# A nanobody against 5-carboxymethyl-2-hydroxymuconate isomerase

The surface this nanobody covers is mostly helix and loop, with hydrophobic side chains lying among acidic and basic ones. It belongs to 5-carboxymethyl-2-hydroxymuconate isomerase from Gammaproteobacteria.

Target sequence: MPHCILEYSQNLEQEVPPVDILEAIKGACIASAIFSVEDIKLRSVPYKSFITGGQEDAFIHVTLRMLSGRTCEQKKRLSHLVLESLTKFSLKDVSFSVEVCDMDRDTYAKKVIHSE

Starting nanobody: EVQLLESGGGEVQPGGSLRLSCAASGFTISDSSTSWYRQAPGKQREWVSHISKRGRLDYAESVKGRFTISRDNAKNTLYLQMSSLRAEDTAVYYCARFYSDRYTDETVWGQGTLVTVKP

Backbone model:
Amino acid sequence: MPHCILEYSQNLEQEVPPVDILEAIKGACIASAIFSVEDIKLRSVPYKSFITGGQEDAFIHVTLRMLSGRTCEQKKRLSHLVLESLTKFSLKDVSFSVEVCDMDRDTYAKKVIHSE
Amino acid sequence: EVQLLESGGGEVQPGGSLRLSCAASGFTISDSSTSWYRQAPGKQREWVSHISKRGRLDYAESVKGRFTISRDNAKNTLYLQMSSLRAEDTAVYYCARFYSDRYTDETVWGQGTLVTVKP
Repeated sequence: MPHCILEYSQNLEQEVPPVDILEAIKGACIASAIFSVEDIKLRSVPYKSFITGGQEDAFIHVTLRMLSGRTCEQKKRLSHLVLESLTKFSLKDVSFSVEVCDMDRDTYAKKVIHSE
Repeated sequence: EVQLLESGGGEVQPGGSLRLSCAASGFTISDSSTSWYRQAPGKQREWVSHISKRGRLDYAESVKGRFTISRDNAKNTLYLQMSSLRAEDTAVYYCARFYSDRYTDETVWGQGTLVTVKP
């Protein structure tokens, strides 16, 4: 249910494995206490070519797409927790940003098929 | 009405053990994801452990190998067996129920039970 999309400049792979960043984002989602752990889905996309307006060497942007119905305060706390988790990596000259987006609950569909 | 009631907290020496219970009413414990969280004084609420509807278990790294989550469907109760307790485990422990379907997301919290690990 939250879909967490990590977009990052590919040069960051020299500093930190992207999976470690995904684990930090997952930990922040868990700490927010508004999701079931099994519903948290994460993935990453590297960008080979990029420009930052502040001329930073790298960027990390996280989009958290979640079903509508949470309060502004819950969403603000979530974005703050994720941002905080990203800054704990000892990275230099990086632009960090986090975006929380509502998905329309009435048009969202999900099904999980288990092997058993 | 959905309710969760924790019990089993208390004072314990370092290295000791406690078993926390979370009695559920208003729903069947196996039909929901349930978790333990904790909050130390002056700190943010922290996830401890999770059991999914299908019975899959997960733990925070800080408690792996020391804590065990389980449930007893006949008693409609969630448990947290804590062993090798440390001072940093001192906190109020909460159980939480997560319910989600195509129409609703609901999270219900218990009132908490205090665990104190004395030096």

Numbering is sequential along each chain and follows no antibody scheme. Nothing here has been measured: every structure and outcome is a computed prediction.

At the start, the binder's framework residues Tyr37, Trp47 and Trp109 cover target Ile30, Ala33 and Val37. From CDR1 and CDR2, Ser33 and His50 hydrogen-bond to target Glu38, while Arg54 reaches target His114 and Glu116. In CDR3, Phe98 rests against target Phe35 and Ser36, and Asp105 forms salt bridges with target Arg70 and Arg105.

## 1. Ser52Arg and Lys53Thr

What happens when Ser52Arg and Lys53Thr shift a positive charge along CDR2? The pair is predicted to be neutral, and the starting design stays. The old residues only graze target Glu38, whereas the arginine lies against it and the threonine hydrogen-bonds to it. However, binder Ser33 and His50 lose their bonds to that glutamate, so gains and losses may cancel.

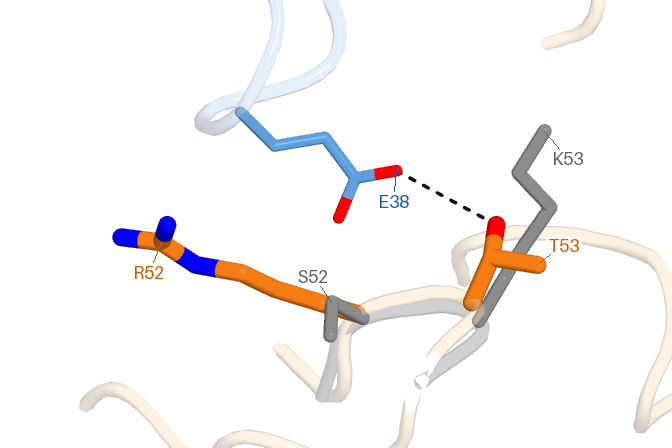
Ser52Arg and Lys53Thr beside target Glu38, with old side chains gray, new ones orange and target residues blue. In every panel, a dashed line is a polar contact in that particular model; only those that persist from model to model count as bonds in the text.

## 2. Asp58Thr and Ser100Asn

How do two polar substitutions, Asp58Thr in CDR2 and Ser100Asn in CDR3, fare? Predicted affinity falls. Binder Asp58 originally brushes target Lys26 and Val37, and Ser100 brushes target Met1. The mutant cannot be placed reliably on the target, and such faint contacts do not explain why.

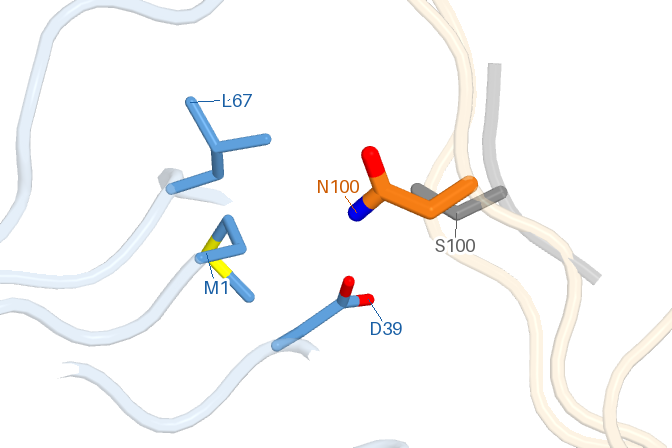
Ser100Asn with target Met1, Asp39 and Leu67.

## 3. Phe98Tyr and Asp105Tyr

What do two tyrosines, Phe98Tyr and Asp105Tyr, do in CDR3? They are predicted to be tolerated, but bring no gain and are not kept. Binder Tyr98 preserves the aromatic contact with target Phe35 and Ser36. Binder Tyr105 gives up the salt bridges but still leans on target Arg70, where a ring against the arginine may compensate.

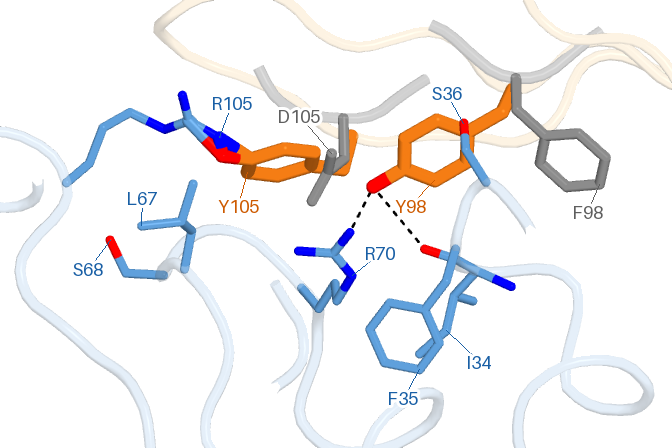
Phe98Tyr and Asp105Tyr near target Phe35, Ser36, Arg70 and Arg105, with the old binder overlaid on the new pose.

## 4. Ser52Lys and Asp58Leu

And if Ser52Lys and Asp58Leu make CDR2 more positive? This is predicted to be deleterious. Binder Ser52 skims target Glu38, and Asp58 skims target Lys26 and Val37. A lysine could in principle pair with that glutamate, but no dependable complex emerges, so the cause stays open.

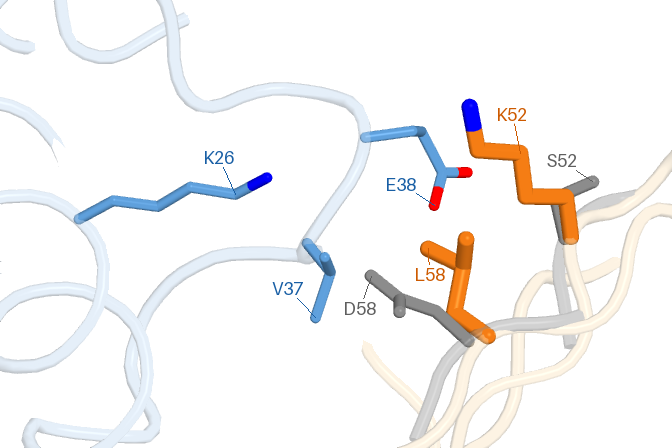
Ser52Lys and Asp58Leu with target Lys26, Val37 and Glu38.

## 5. Asp105Arg and Thr107Met

What follows from Asp105Arg and Thr107Met in CDR3? Predicted affinity falls sharply, and the binder's position becomes uncertain. An arginine replaces the aspartate that paired with target Arg70 and Arg105, making charge repulsion a plausible cause. The longer methionine, replacing a threonine that just reaches target Ala33, may also contribute.

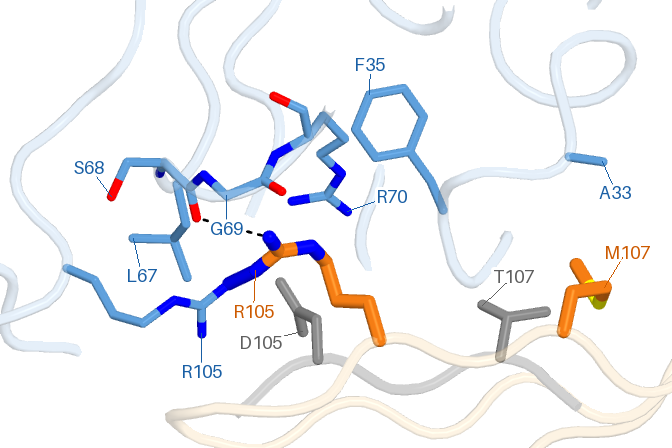
Asp105Arg and Thr107Met with target Ala33, Arg70 and Arg105.

## 6. Arg102Asp and Asp105Glu

How does a more acidic CDR3, with Arg102Asp and Asp105Glu, compare? It is predicted to be damaging. Binder position 102 trades a faint contact with target Arg105 for faint ones with target Tyr108 and Lys110. Binder Glu105 keeps the salt bridge to target Arg70 and reaches target Met1 and Leu67. It also loses target Arg105 and approaches target Asp39, a like charge that may be costly in this arrangement.

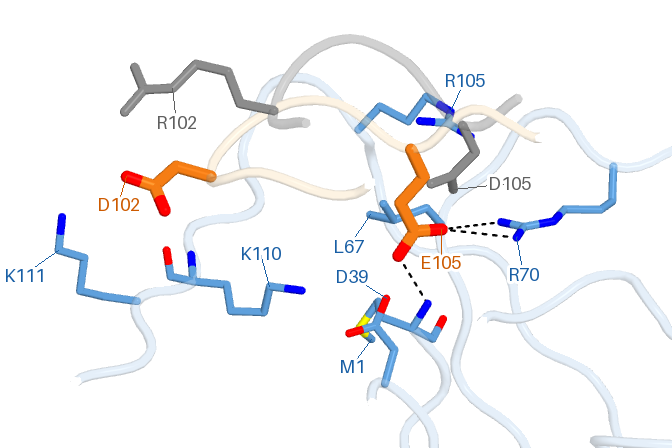
Arg102Asp and Asp105Glu with target Met1, Asp39, Arg70, Arg105 and Lys110.

## 7. Ser33Arg and Arg54Thr

What if CDR1 gains an arginine through Ser33Arg while CDR2 gives one up through Arg54Thr? Predicted affinity falls, leaving no trustworthy pose. Binder Ser33 had hydrogen-bonded to target Ser36 and Glu38, and Arg54 had engaged target His114 and Glu116. Crowding at the first site or lost reach and charge at the second could be responsible.

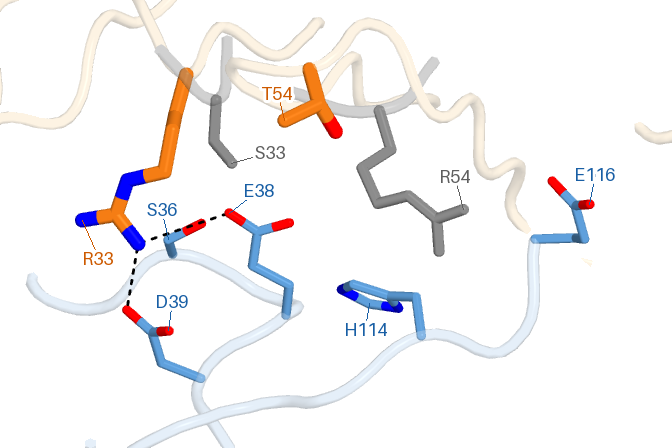
Ser33Arg and Arg54Thr with target Ser36, Glu38, His114 and Glu116.

## 8. Thr104Ile and Thr107Val

Does it matter when Thr104Ile and Thr107Val make CDR3 more hydrophobic? Predicted affinity rises, and this mutant becomes the best design so far. Before and after, binder position 104 only grazes target Arg105, and position 107 target Ala33, so these contacts do not explain the gain. Both substitutions keep a branched shape while removing a hydroxyl, which might suit the loop's conformation.

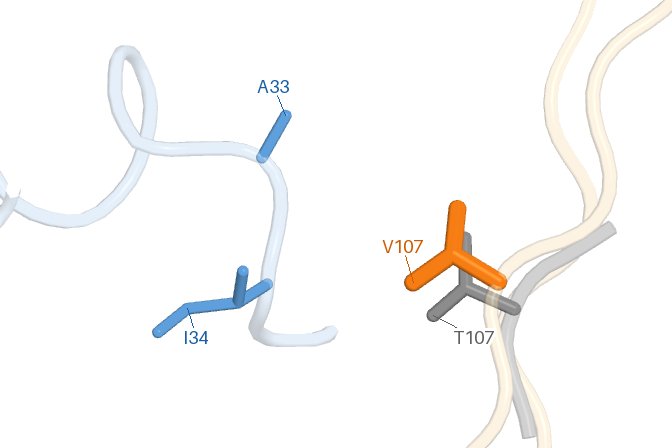
Thr107Val with target Ala33 and Ile34.

## 9. Ser100Thr and Val107Thr

On this new background, what do Ser100Thr and the reversal Val107Thr bring? Together they are predicted to be deleterious. Binder Thr100 lightly meets target Met1, Asp39 and Leu67, where serine had no lasting contact, and position 107 still skims target Ala33. Valine may suit that nonpolar neighbor better, although its effect is not isolated.

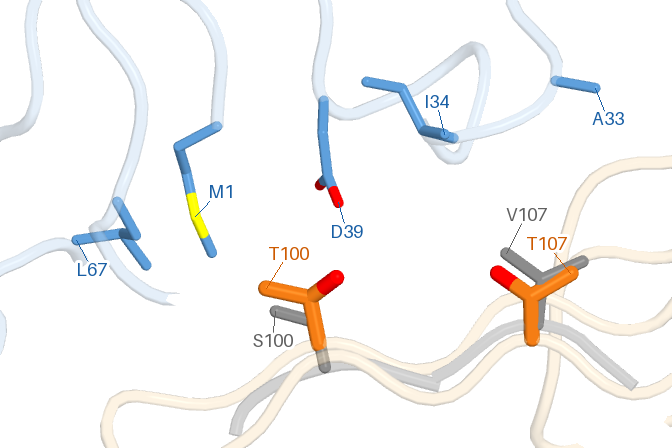
Ser100Thr and Val107Thr with target Met1, Ala33, Asp39 and Leu67.

## 10. Arg102Ser and Ile104Thr

What about the other reversal, Ile104Thr, alongside Arg102Ser? Predicted affinity falls steeply. In the best design so far, binder Arg102 hydrogen-bonds to the backbone of target Asp106, while the shorter serine manages only glancing contacts nearby. Binder position 104 grazes target Arg105 either way. The lost bond, the lost isoleucine or both may matter.

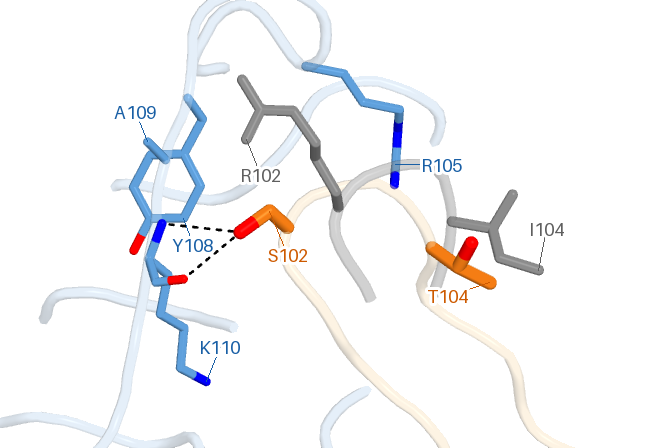
Arg102Ser and Ile104Thr near target Arg105, Tyr108, Ala109 and Lys110, with the old binder overlaid on the new pose.

## 11. Arg102Asp and Asp105Glu

How do Arg102Asp and Asp105Glu behave now that the binder carries Ile104 and Val107? They are predicted to be severely damaging, and no reliable complex forms in the model. Aspartate cannot donate the hydrogen bond that binder Arg102 now makes to target Asp106, which may help explain the larger loss on this background.

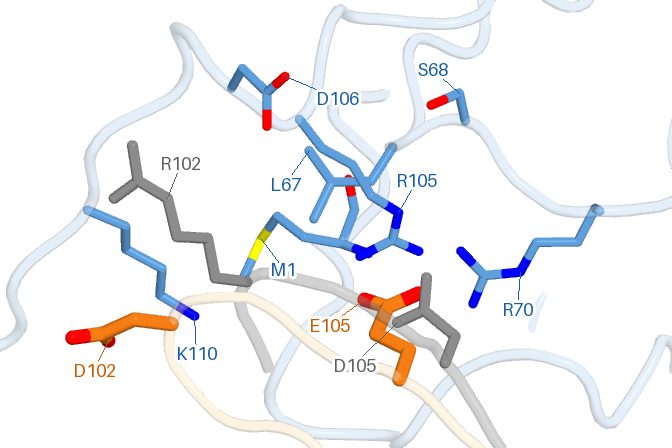
Arg102Asp and Asp105Glu near target Arg70, Arg105 and Asp106, with the mutant overlaid on the earlier design's pose.

## 12. Ser32Gly and Asp105Glu

What if Asp105Glu is paired with Ser32Gly in CDR1 instead? Predicted affinity again falls a long way. Yet binder Glu105 keeps the salt bridges to target Arg70 and Arg105, and binder position 32 has no stable target contact in either form. The contacts offer no explanation, though glycine might loosen CDR1.

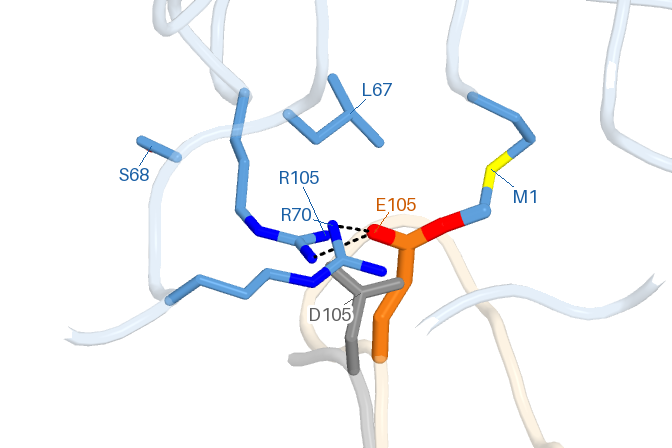
Asp105Glu with target Met1, Arg70 and Arg105.

## 13. Asp58Thr and Val107Leu

Where do Asp58Thr and Val107Leu, both at the interface's edge, lead? The combination is predicted to be strongly deleterious. The original residues make only light contact, Asp58 with target Lys26 and Val37, and Val107 with target Ala33. Leucine may be too bulky there, but the mutant's placement is uncertain and Asp58Thr has accompanied a loss before.

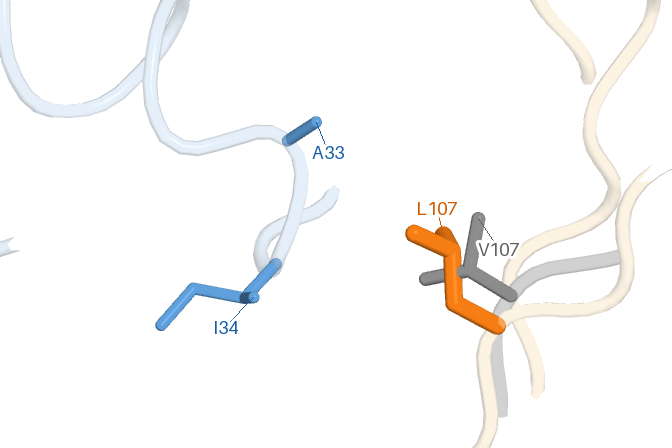
Val107Leu with target Ala33 and Ile34.

## 14. His50Arg and Arg54Thr

What comes of moving an arginine within CDR2, by His50Arg and Arg54Thr? There is a large fall in predicted affinity, with no credible pose. Binder His50 had nestled against target Val37 and hydrogen-bonded to target Glu38. Arginine has a suitable charge but perhaps an unsuitable shape, and removing binder Arg54 also deprives target His114 and Glu116 of their partner.

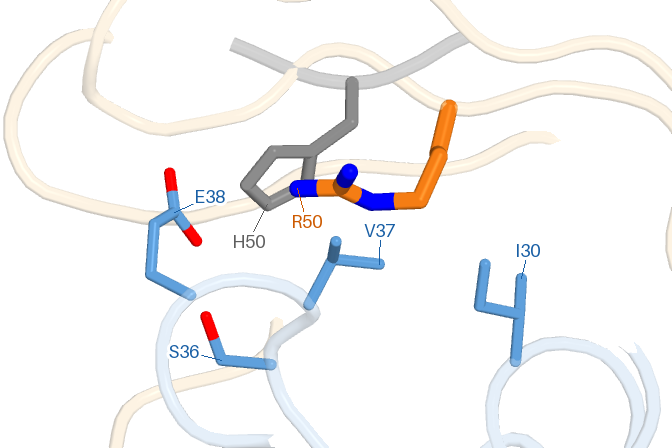
His50Arg with target Ile30, Ser36, Val37 and Glu38.

## 15. Arg54Leu and Phe98Thr

How does the design respond to Arg54Leu and Phe98Thr? These are predicted to be highly damaging. Leucine cannot reproduce the arginine's polar bonds to target His114 and Glu116, and threonine offers target Phe35 and Ser36 far less surface than a ring. Both reasons are inferences, since the mutant has no well-defined placement.

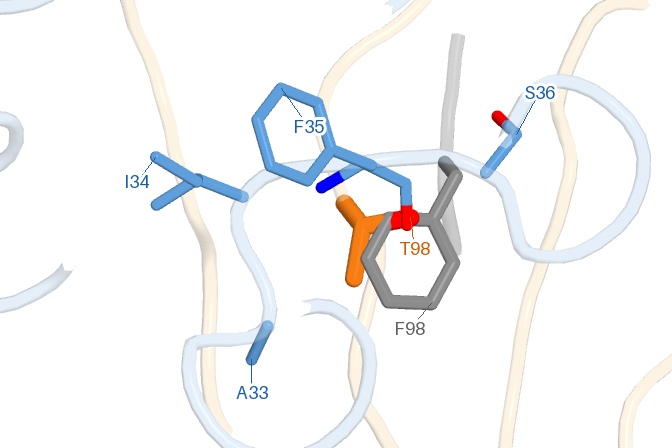
Phe98Thr with target Ala33, Ile34, Phe35 and Ser36.

## 16. His50Tyr and Asp105Pro

What is the effect of His50Tyr in CDR2 with Asp105Pro in CDR3? Predicted affinity falls heavily, and the complex cannot be modelled with confidence. Tyrosine may crowd the histidine's site by target Val37 and Glu38. Proline restricts the backbone and has no charge to offer target Arg70 and Arg105. Either could account for the loss.

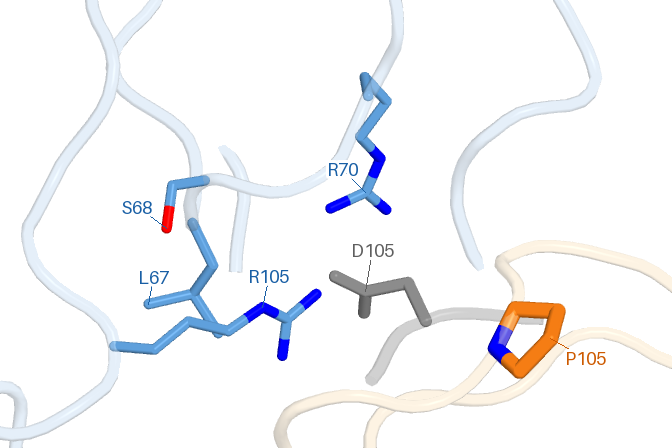
Asp105Pro with target Leu67, Ser68, Arg70 and Arg105.

## 17. Asp58Trp and Ser100Thr

What happens with Asp58Trp in CDR2 and Ser100Thr in CDR3? The pair is predicted to be strongly beneficial, making this the best design so far. Where aspartate only brushed the surface, binder Trp58 lies against target Val37 and Glu38, and binder His50 gains packing and a hydrogen bond with target Ser36. Binder position 100 has no persistent contact before or after. The broad indole ring is the likelier contributor, though neither substitution is tested alone.

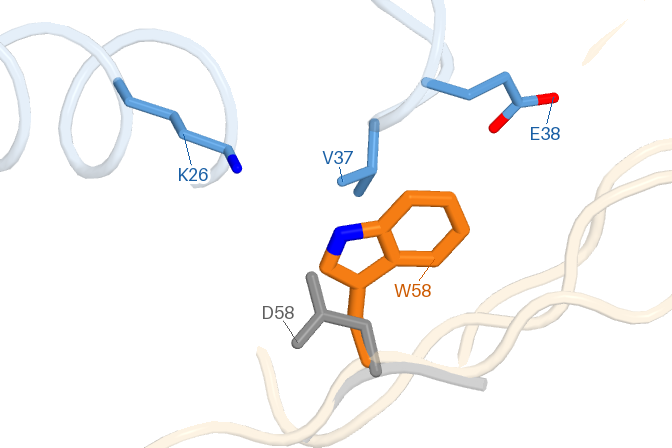
Asp58Trp with target Lys26, Val37 and Glu38.

## 18. Asp105Glu and Val107Pro

With binder Trp58 and Thr100 in place, what do Asp105Glu and Val107Pro do? They are predicted to be neutral and are not adopted. Binder Glu105 loses the salt bridges to target Arg70 and Arg105, while Pro107 still grazes target Ala33. Binder Asp101 switches its backbone hydrogen bond from target Arg105 to target Asp39, despite their like charges as aspartates, and gains a salt bridge with target Lys110. This rearrangement may offset the loss.

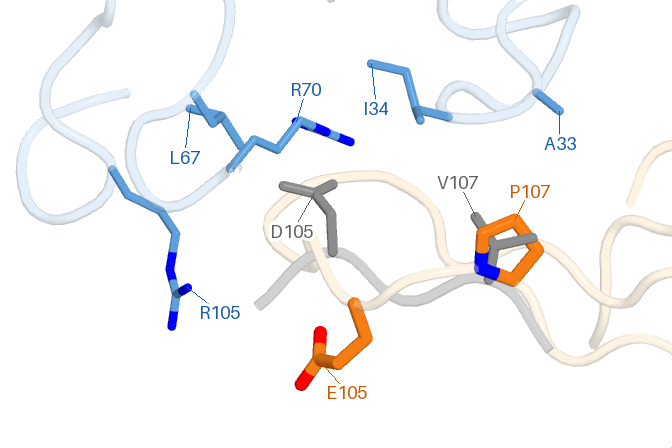
Asp105Glu and Val107Pro with target Ala33, Ile34, Arg70 and Arg105.

## What does this target want from a binder?

The best design overall is mutant 17, which carries Asp58Trp, Ser100Thr, Thr104Ile and Thr107Val and has a predicted affinity far above the start.

Final sequence: EVQLLESGGGEVQPGGSLRLSCAASGFTISDSSTSWYRQAPGKQREWVSHISKRGRLWYAESVKGRFTISRDNAKNTLYLQMSSLRAEDTAVYYCARFYTDRYIDEVVWGQGTLVTVKP

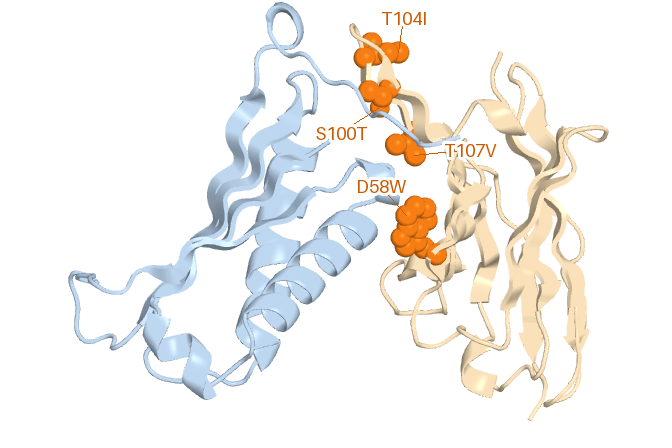
The whole final complex, with the target pale blue, the binder pale orange and side chains that differ from the start as orange spheres.

The predictions favor aromatic cover over the target stretch from Ile30 to Glu38, supplied by binder Tyr37, Trp47, Trp58, Phe98 and Trp109. Tyrosine also appears acceptable at binder position 98, whereas threonine and leucine at 58 occur only in poorer mutants. Compact hydrogen-bonding residues, binder Ser33 and His50, suit target Ser36 and Glu38, and the long binder Arg54 holds target His114.

In the binder's CDR3, the predictions favor Arg102 and the branched, nonpolar pair Ile104 and Val107. Binder Asp105 complements target Arg70 and Arg105, although two mutants lose those salt bridges without a net predicted cost.

Because the substitutions come in pairs, the warnings are tentative. The predictions argue against removing the binder's arginines at 54 and 102 or its ring at 98, enlarging positions 33, 50 or 107, and putting arginine or proline at 105.